Q: How does a small protein grip a broad, greasy patch of β-sheet while also satisfying the polar loop and the arginines that border it? That is the problem this site on a bacterial cupin domain protein poses for a 63-residue minibinder.

The target is: MVGREKRPLGDIFELSNFGVNLTRLIPGACSALRHAHSKQDEFVYILVGCPVLITDQGETLLSPGMCAGFKAGTGNGHQLVNRANEDVLYLEVGDRTAGDSATYPDDDLQAALDNDGEWQFLHKNGTPY

The starting binder is: RIVIANETEKDGSTILIYLDWVPADDGELHLSLILEFTKNLGNGRTRVRKLYFDLKTDEIKVQ

Predicted complex (target, then binder):
């Protein structure tokens, strides 16, 4: 993602069951394409700046000290967007449950983990890119 | 300190994630994000490693 710097802090400790990432968004950047996981839960905690959280229910401005959780299987697409003039910094914790898939409400895209643990990306009709 | 998350690996190792004030090189306290990893070595033994992210300077230190 353009203007996103992700630092996988959990990898320093060789964590396997979940990722711990420190992510910076410059003005105009977003966390990812808006998406929902089938099996992997996500949690974010805002450290600096004020991103906008976009979900199926609308938009919510977040601030430092606020957090959000994204339970797997709901289908509720989520995304953080930095619409401010200052950098956003947030902590992200996400589990690494095998067999996960992702839907992308706003894009012609779906994704699934294969048997080797690698993400495979397809059109919504199932054809490869 | 403000605890953000406390998670456990299958082997019993844990990671504690929190904010606290940490002495810095300028002689002041800086608010920092701390990842405290306690590895389960078995037989009741553990090893603790810490990562400090200084929110003022953007610097990372690992012990």
């Amino acid at each position: 993602m353009v203007g996103r710097e992700k630092r996988p802090l959990g990898d320093i400790f060789e964590l396997s069951n979940f990722g711990v990432n420190l992510t910076r968004l410059i003005p105009g950047a977003c966390s990812a394409l808006r998406h929902a996981h089938s099996k992997q839960d996500e949690f974010v905690y805002i450290l600096v700046g004020c991103p906008v959280l976009i979900t199926d229910q609308g938009e919510t401005l977040l601030s430092p000290g606020m957090c959000a959780g994204f339970k797997a299987g709901t289908g509720n697409g989520h995304q953080l967007v930095n619409r401010a003039n200052e950098d956003v910094l947030y902590l992200e914790v996400g589990d690494r449950t095998a067999g996960d898939s992702a839907t992308y409400p706003d894009d012609d895209l779906q994704a699934a983990l294969d048997n080797d643990g690698e993400w495979q990306f397809l059109h919504k009709n199932g054809t490869p890119y | 300190r403000i605890v953000i998350a406390n998670e456990t690996e299958k082997d019993g190792s844990t990671i504690l994630i929190y904010l606290d004030w940490v002495p810095a090189d300028d002689g002041e306290l800086h608010l920092s994000l701390i990842l405290e990893f306690t590895k389960n070595l078995g037989n009741g033994r553990t090893r603790v490693r810490k990562l400090y992210f200084d929110l003022k300077t953007d610097e990372i230190k690992v012990q």

A: It needs nonpolar side chains that fit the patch, and polar partners for the border. The structures and outcomes discussed here are all computed predictions, and none is an experimental measurement. Each variant is made from the current lead and compared with it, beginning with the starting binder.

Q: What does F53Y do, on the binder's fourth strand?

A: It comes out about level by the score and is not kept. Like Phe53, Tyr53 rests against the target's Leu22 and Leu89, and it adds a hydrogen bond to target Arg24. Binder Asp58 gains a salt bridge with target Arg7, while binder Glu9 trades its hydrogen bonds to target Ser16 and the Asn17 backbone for one to the Asn17 side chain. These gains and losses may cancel.

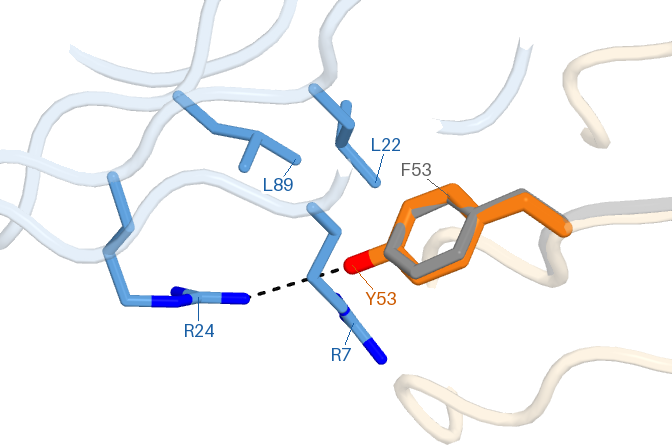
F53Y beside target Arg7, Leu22, Arg24 and Leu89, with the old side chain gray, the new one orange and target residues blue. In every panel, a dashed line is a polar contact in that particular model; the description keeps to bonds found in a majority of the models.

Q: And I4W, on the first strand?

A: That variant is far inferior by the score. Binder Ile4 lies against the target's Phe43, Tyr45 and Leu91, whereas the tryptophan version cannot be placed reliably. The large indole may simply not fit there.

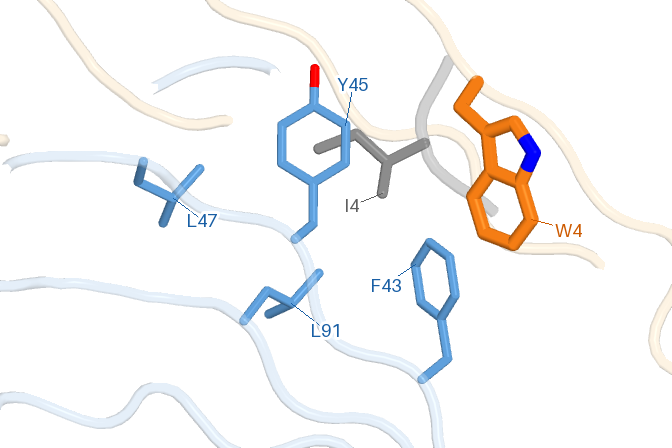
I4W with target Phe43, Tyr45, Leu47 and Leu91.

Q: How does E7D/F53I fare?

A: By the score, it is far inferior. In the current lead, Glu7 touches target Phe18, and Phe53 covers target Leu22 and Leu89. Aspartate shortens one side chain and isoleucine removes the other's ring, so lost reach is plausible, but the variant's position is too uncertain to show which matters.

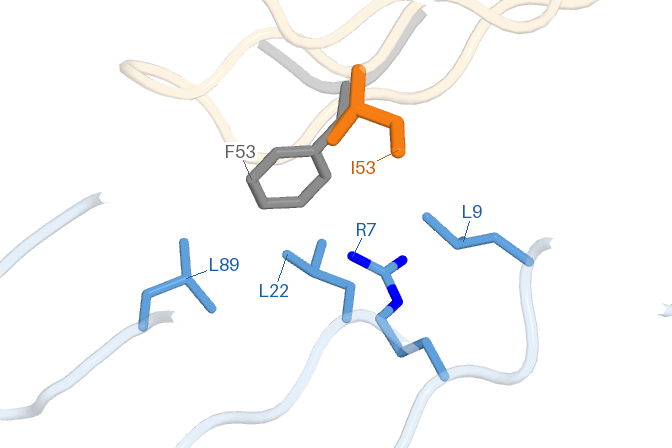
F53I with target Arg7, Leu9, Leu22 and Leu89.

Q: What about L19F/L55I/I60V?

A: The combination is far inferior to the current lead. Binder Leu19 and Leu55 both meet target Leu47, and binder Ile60 lies along target Arg7. No dependable complex is predicted after the change. All three replacements remain hydrophobic, which suggests that shape matters at one or more of these positions.

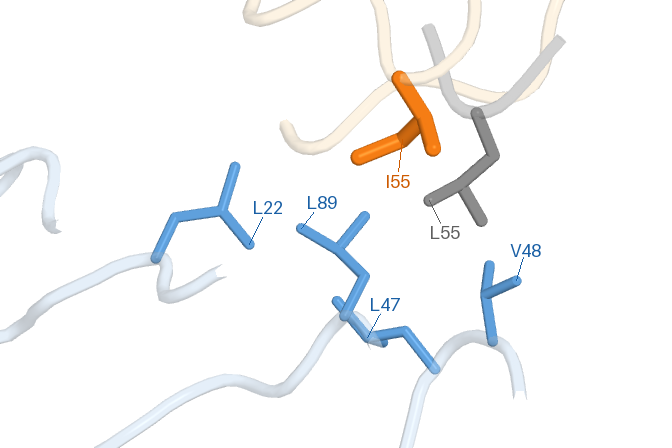
L55I with target Leu22, Leu47, Val48 and Leu89.

Q: What happens with E9M/F37L/R49I?

A: This too is far inferior by the score, with no trustworthy placement. Binder Glu9 hydrogen-bonds to the target's loop at Ser16 and Asn17, which a methionine side chain could hardly do. Binder Phe37 contacts target Phe13 and Leu15, and binder Arg49 also leans on Phe13. Any of the three replacements could be responsible.

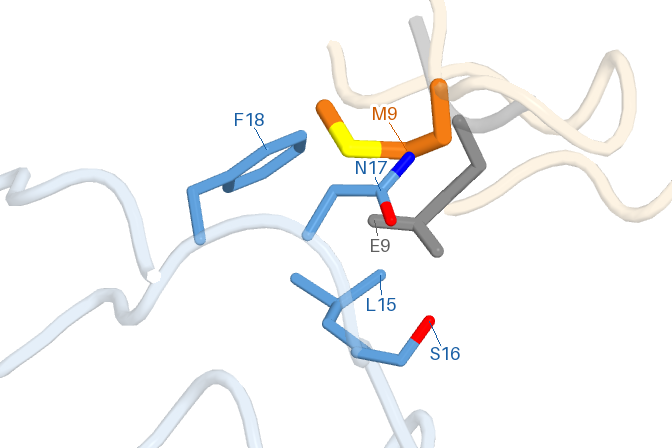
E9M, with the variant laid onto the earlier design's pose, beside target Leu15, Ser16, Asn17 and Phe18.

Q: And K10A, in a binder loop?

A: It is inferior by the score. Lys10 only grazes target Asn17, yet the alanine variant has no clear docking position. So slight a contact does not explain the result.

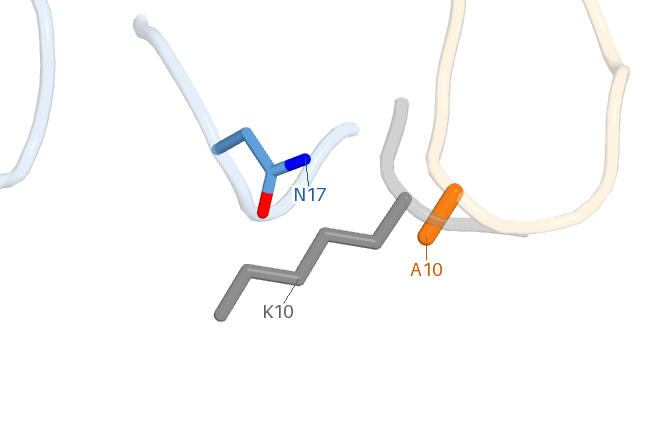
K10A with target Asn17.

Q: Where does I2T/I17V stand?

A: It is inferior by a wide margin. Binder Ile2 just brushes target Tyr45, while binder Ile17 sits on target Val20 and Leu91. Both replacements remove nonpolar surface, possibly loosening the fit against the sheet, but the new contacts are uncertain and the two effects cannot be separated.

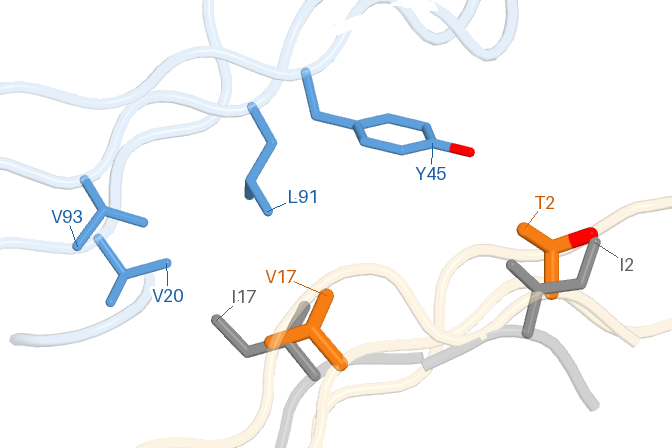
I17V and I2T with target Val20, Tyr45, Leu91 and Val93.

Q: What does I15V do, on the second strand?

A: It is far superior by the score and becomes the current lead. Binder Ile15 touches the target's Phe13, Leu15 and Phe18, and the smaller Val15 keeps Leu15 and Phe18. Nearby, binder Glu7 now reaches target Val93, binder Glu9 meets target Phe18, and the backbone of binder Lys10 hydrogen-bonds to target Asn17. One inference is that removing a single carbon lets this edge of the binder settle closer to the target's loop.

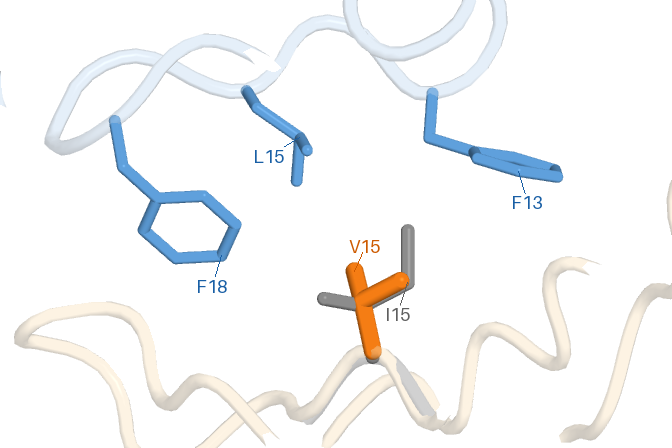
I15V with target Phe13, Leu15 and Phe18.

Q: How does L35Y/L51I compare?

A: The pair is far inferior by the score and leaves the binder's position unresolved. In the current lead, Leu35 contacts target Leu9, Phe13 and Val20, and Leu51 contacts the target's helix at Leu9, Ile12 and Phe13. Tyrosine brings bulk and a hydroxyl to this oily spot, and isoleucine branches closer to the backbone. Either might spoil the fit.

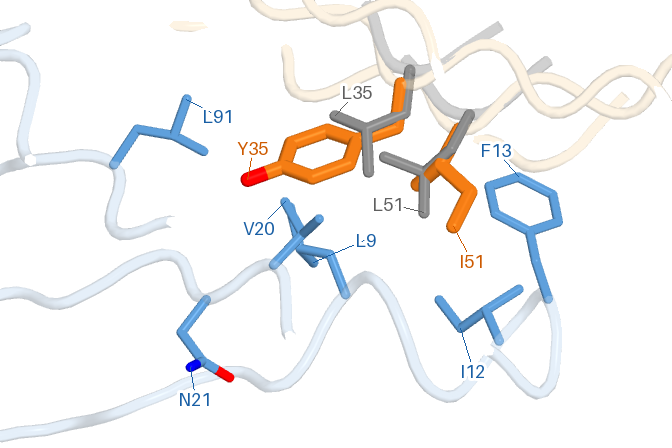
L35Y and L51I, with the variant laid onto the earlier design's pose, near target Leu9, Ile12, Phe13 and Val20.

Q: And I2T/E9N?

A: By the score, that is far inferior. Binder Ile2 has only a glancing contact with target Tyr45, but binder Glu9 nestles against target Leu15, Asn17 and Phe18 and hydrogen-bonds to Ser16 and Asn17. The shorter, neutral asparagine may not sustain that network. No reliable structure confirms this, however, and I2T may contribute.

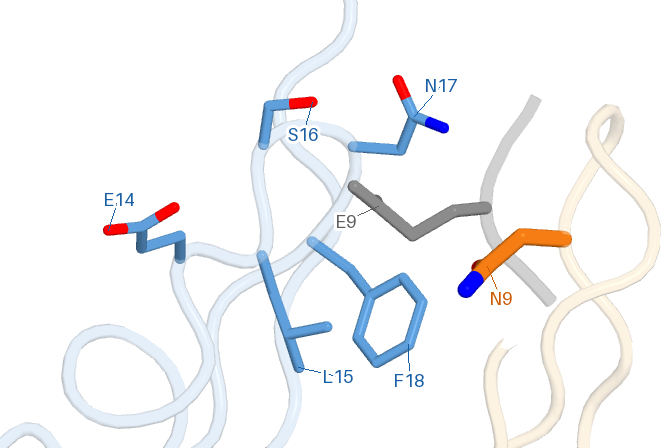
E9N with target Glu14, Leu15, Ser16, Asn17 and Phe18.

Q: What does R49I do by itself?

A: Even alone, it is far inferior by the score. Binder Arg49 rests on target Phe13, and with isoleucine the prediction finds no convincing arrangement. Arginine's long chain and flat guanidinium group can lie against an aromatic ring, which a short, branched side chain may fail to reach.

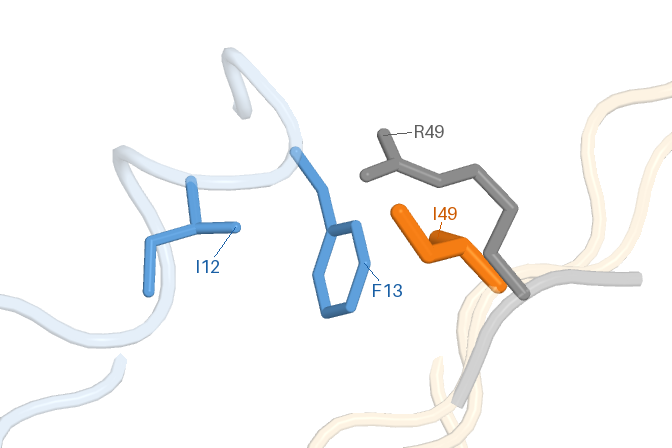
R49I, with the variant laid onto the earlier design's pose, beside target Ile12 and Phe13.

Q: What about L51A/D58A/I60L?

A: The variant is far inferior, and its placement is doubtful. In the current lead, Leu51 covers target Leu9, Ile12 and Phe13, Asp58 forms a salt bridge with target Arg24, and Ile60 touches target Arg7. The alanines remove both hydrophobic bulk and a charge, while leucine reshapes position 60, so no single cause stands out.

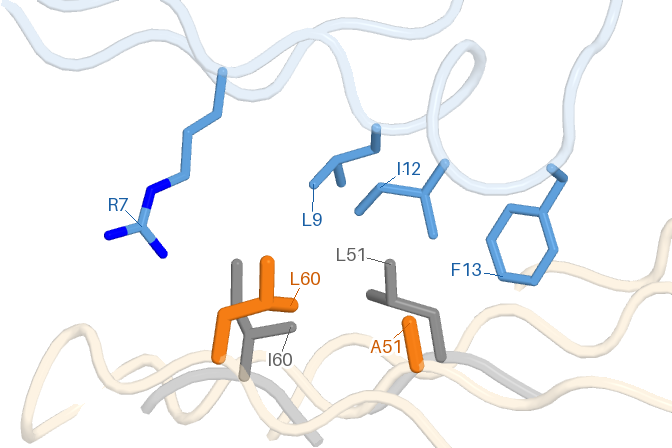
L51A and I60L with target Arg7, Leu9, Ile12 and Phe13.

Q: How does E7M/K39Q/F53Y fare?

A: It is superior by the score, and all three replacements pass into the current lead. Binder Met7 keeps glutamate's contacts with target Phe18 and Val93, without bringing a charge to those nonpolar residues. Binder Tyr53 keeps target Leu22 and Leu89 and adds a hydrogen bond to target Arg24. Neither lysine nor glutamine at binder position 39 touches the target consistently. Meanwhile, binder Val15 loses target Phe18, and binder Leu55 loses target Leu47. Methionine is a tempting explanation, since F53Y alone is neutral in the starting binder, but the gain can be assigned only to the group.

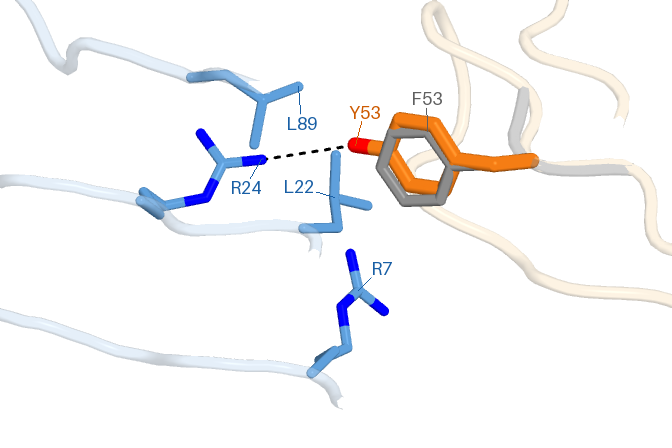
F53Y with target Arg7, Leu22, Arg24 and Leu89.

Q: And M7Y?

A: That replacement is far inferior by the score. Binder Tyr7 keeps target Phe18 but gives up methionine's contact with Val93. Although binder Val15 regains Phe18, binder Lys10 loses its backbone hydrogen bond to target Asn17, and binder Leu33 comes away from target Leu47. The rigid ring appears to disturb the fit well beyond its own position.

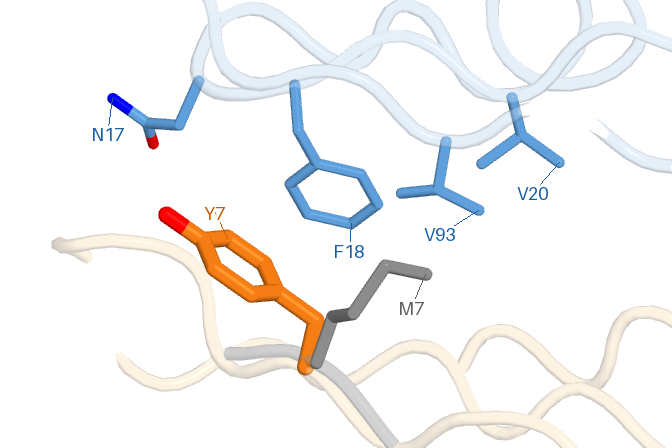
M7Y with target Asn17, Phe18, Val20 and Val93.

Q: What does L51F do?

A: It is inferior by the score. Binder Phe51 meets the same target residues as leucine does, Leu9, Ile12 and Phe13, and binder Val15 regains target Phe18. On the binder's fifth strand, though, Asp58 loses its salt bridge and backbone hydrogen bond to target Arg7, and Val62 loses target Ile12. The larger side chain may nudge that strand away.

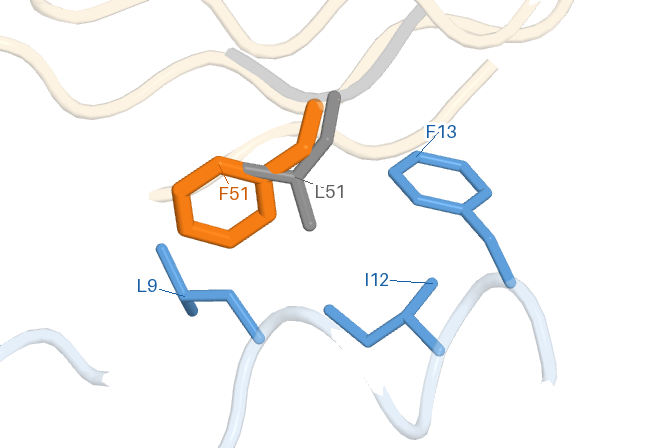
L51F with target Leu9, Ile12 and Phe13.

Q: Where does M7L/F37Y stand?

A: Superior by the score, it becomes the current lead. The contacts are unchanged and do not explain the gain: binder Leu7 still meets target Phe18 and Val93, and binder Tyr37 still meets target Phe13 and Leu15. Leucine has less flexibility to lose than methionine, and tyrosine may suit a partly exposed position, but neither replacement is tried alone.

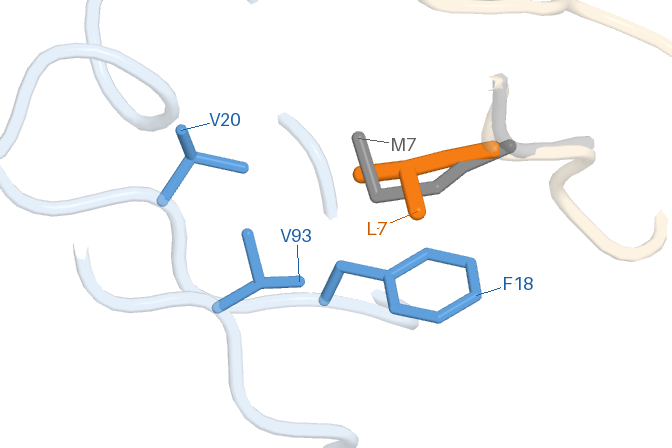
M7L with target Phe18, Val20 and Val93.

Q: What about L7W?

A: By the score it is far inferior, so leucine stays. Binder Trp7 retains target Phe18 and Val93 and adds Val20. However, binder Glu9 loses its hydrogen bonds to the backbone of target Asn17 and Phe18, along with its packing against Phe18. As with tyrosine here, a bulky ring seems to come at the expense of hydrogen bonds to the target's loop.

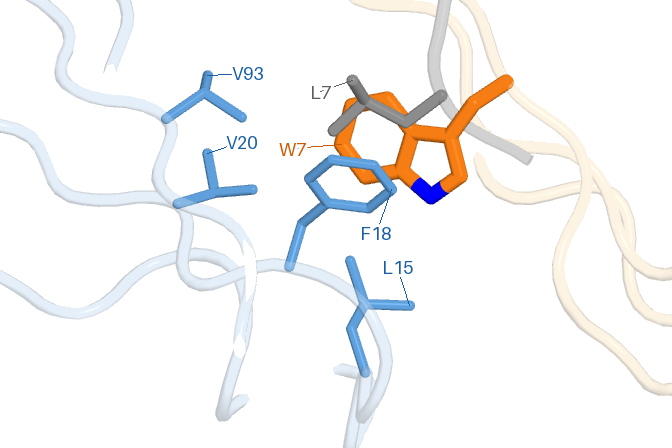
L7W with target Leu15, Phe18, Val20 and Val93.

Q: Which design is best overall?

A: The one carrying E7L/I15V/F37Y/K39Q/F53Y relative to the start. It is far superior to the starting binder by the score, and its interface is predicted with confidence.

Its sequence is: RIVIANLTEKDGSTVLIYLDWVPADDGELHLSLILEYTQNLGNGRTRVRKLYYDLKTDEIKVQ

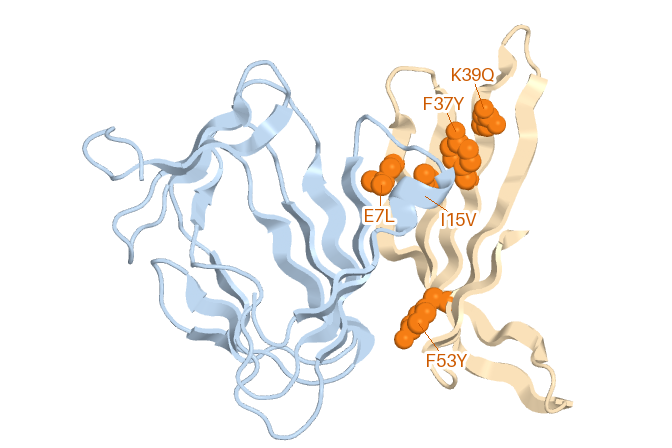
The whole final complex, with the target pale blue, the binder pale orange and the side chains that differ from the start as orange spheres.

Q: So what does this target want from a binder?

A: The predictions favor a hydrophobic face with closely fitted side chains. Binder Ile4, Ile17, Leu19 and Leu33 cover the target's sheet around Val20, Phe43, Tyr45, Leu47 and Leu91. Binder Leu35, Tyr37, Arg49 and Leu51 gather around Phe13 on the target's helix. Near target Leu15 and Phe18, the favored design has a small valine at binder position 15 and a medium-sized nonpolar residue, leucine, at position 7.

At the border, it pairs binder Glu9 and the backbone of Lys10 with the target's Ser16 to Phe18 stretch. Binder Asp58 offers a negative charge to target Arg7 and Arg24, and binder Tyr53 covers target Leu22 and Leu89 while hydrogen-bonding to Arg24. Much of the evidence for these positions comes from combined replacements, so their individual weights are uncertain.

The single replacements give the clearest warnings. On the binder, the predictions disfavor tryptophan at 4, tyrosine or tryptophan at 7, phenylalanine at 51, isoleucine at 49 and alanine at 10. They favor enough nonpolar bulk to cover the patch while leaving the surrounding hydrogen bonds and salt bridges within reach.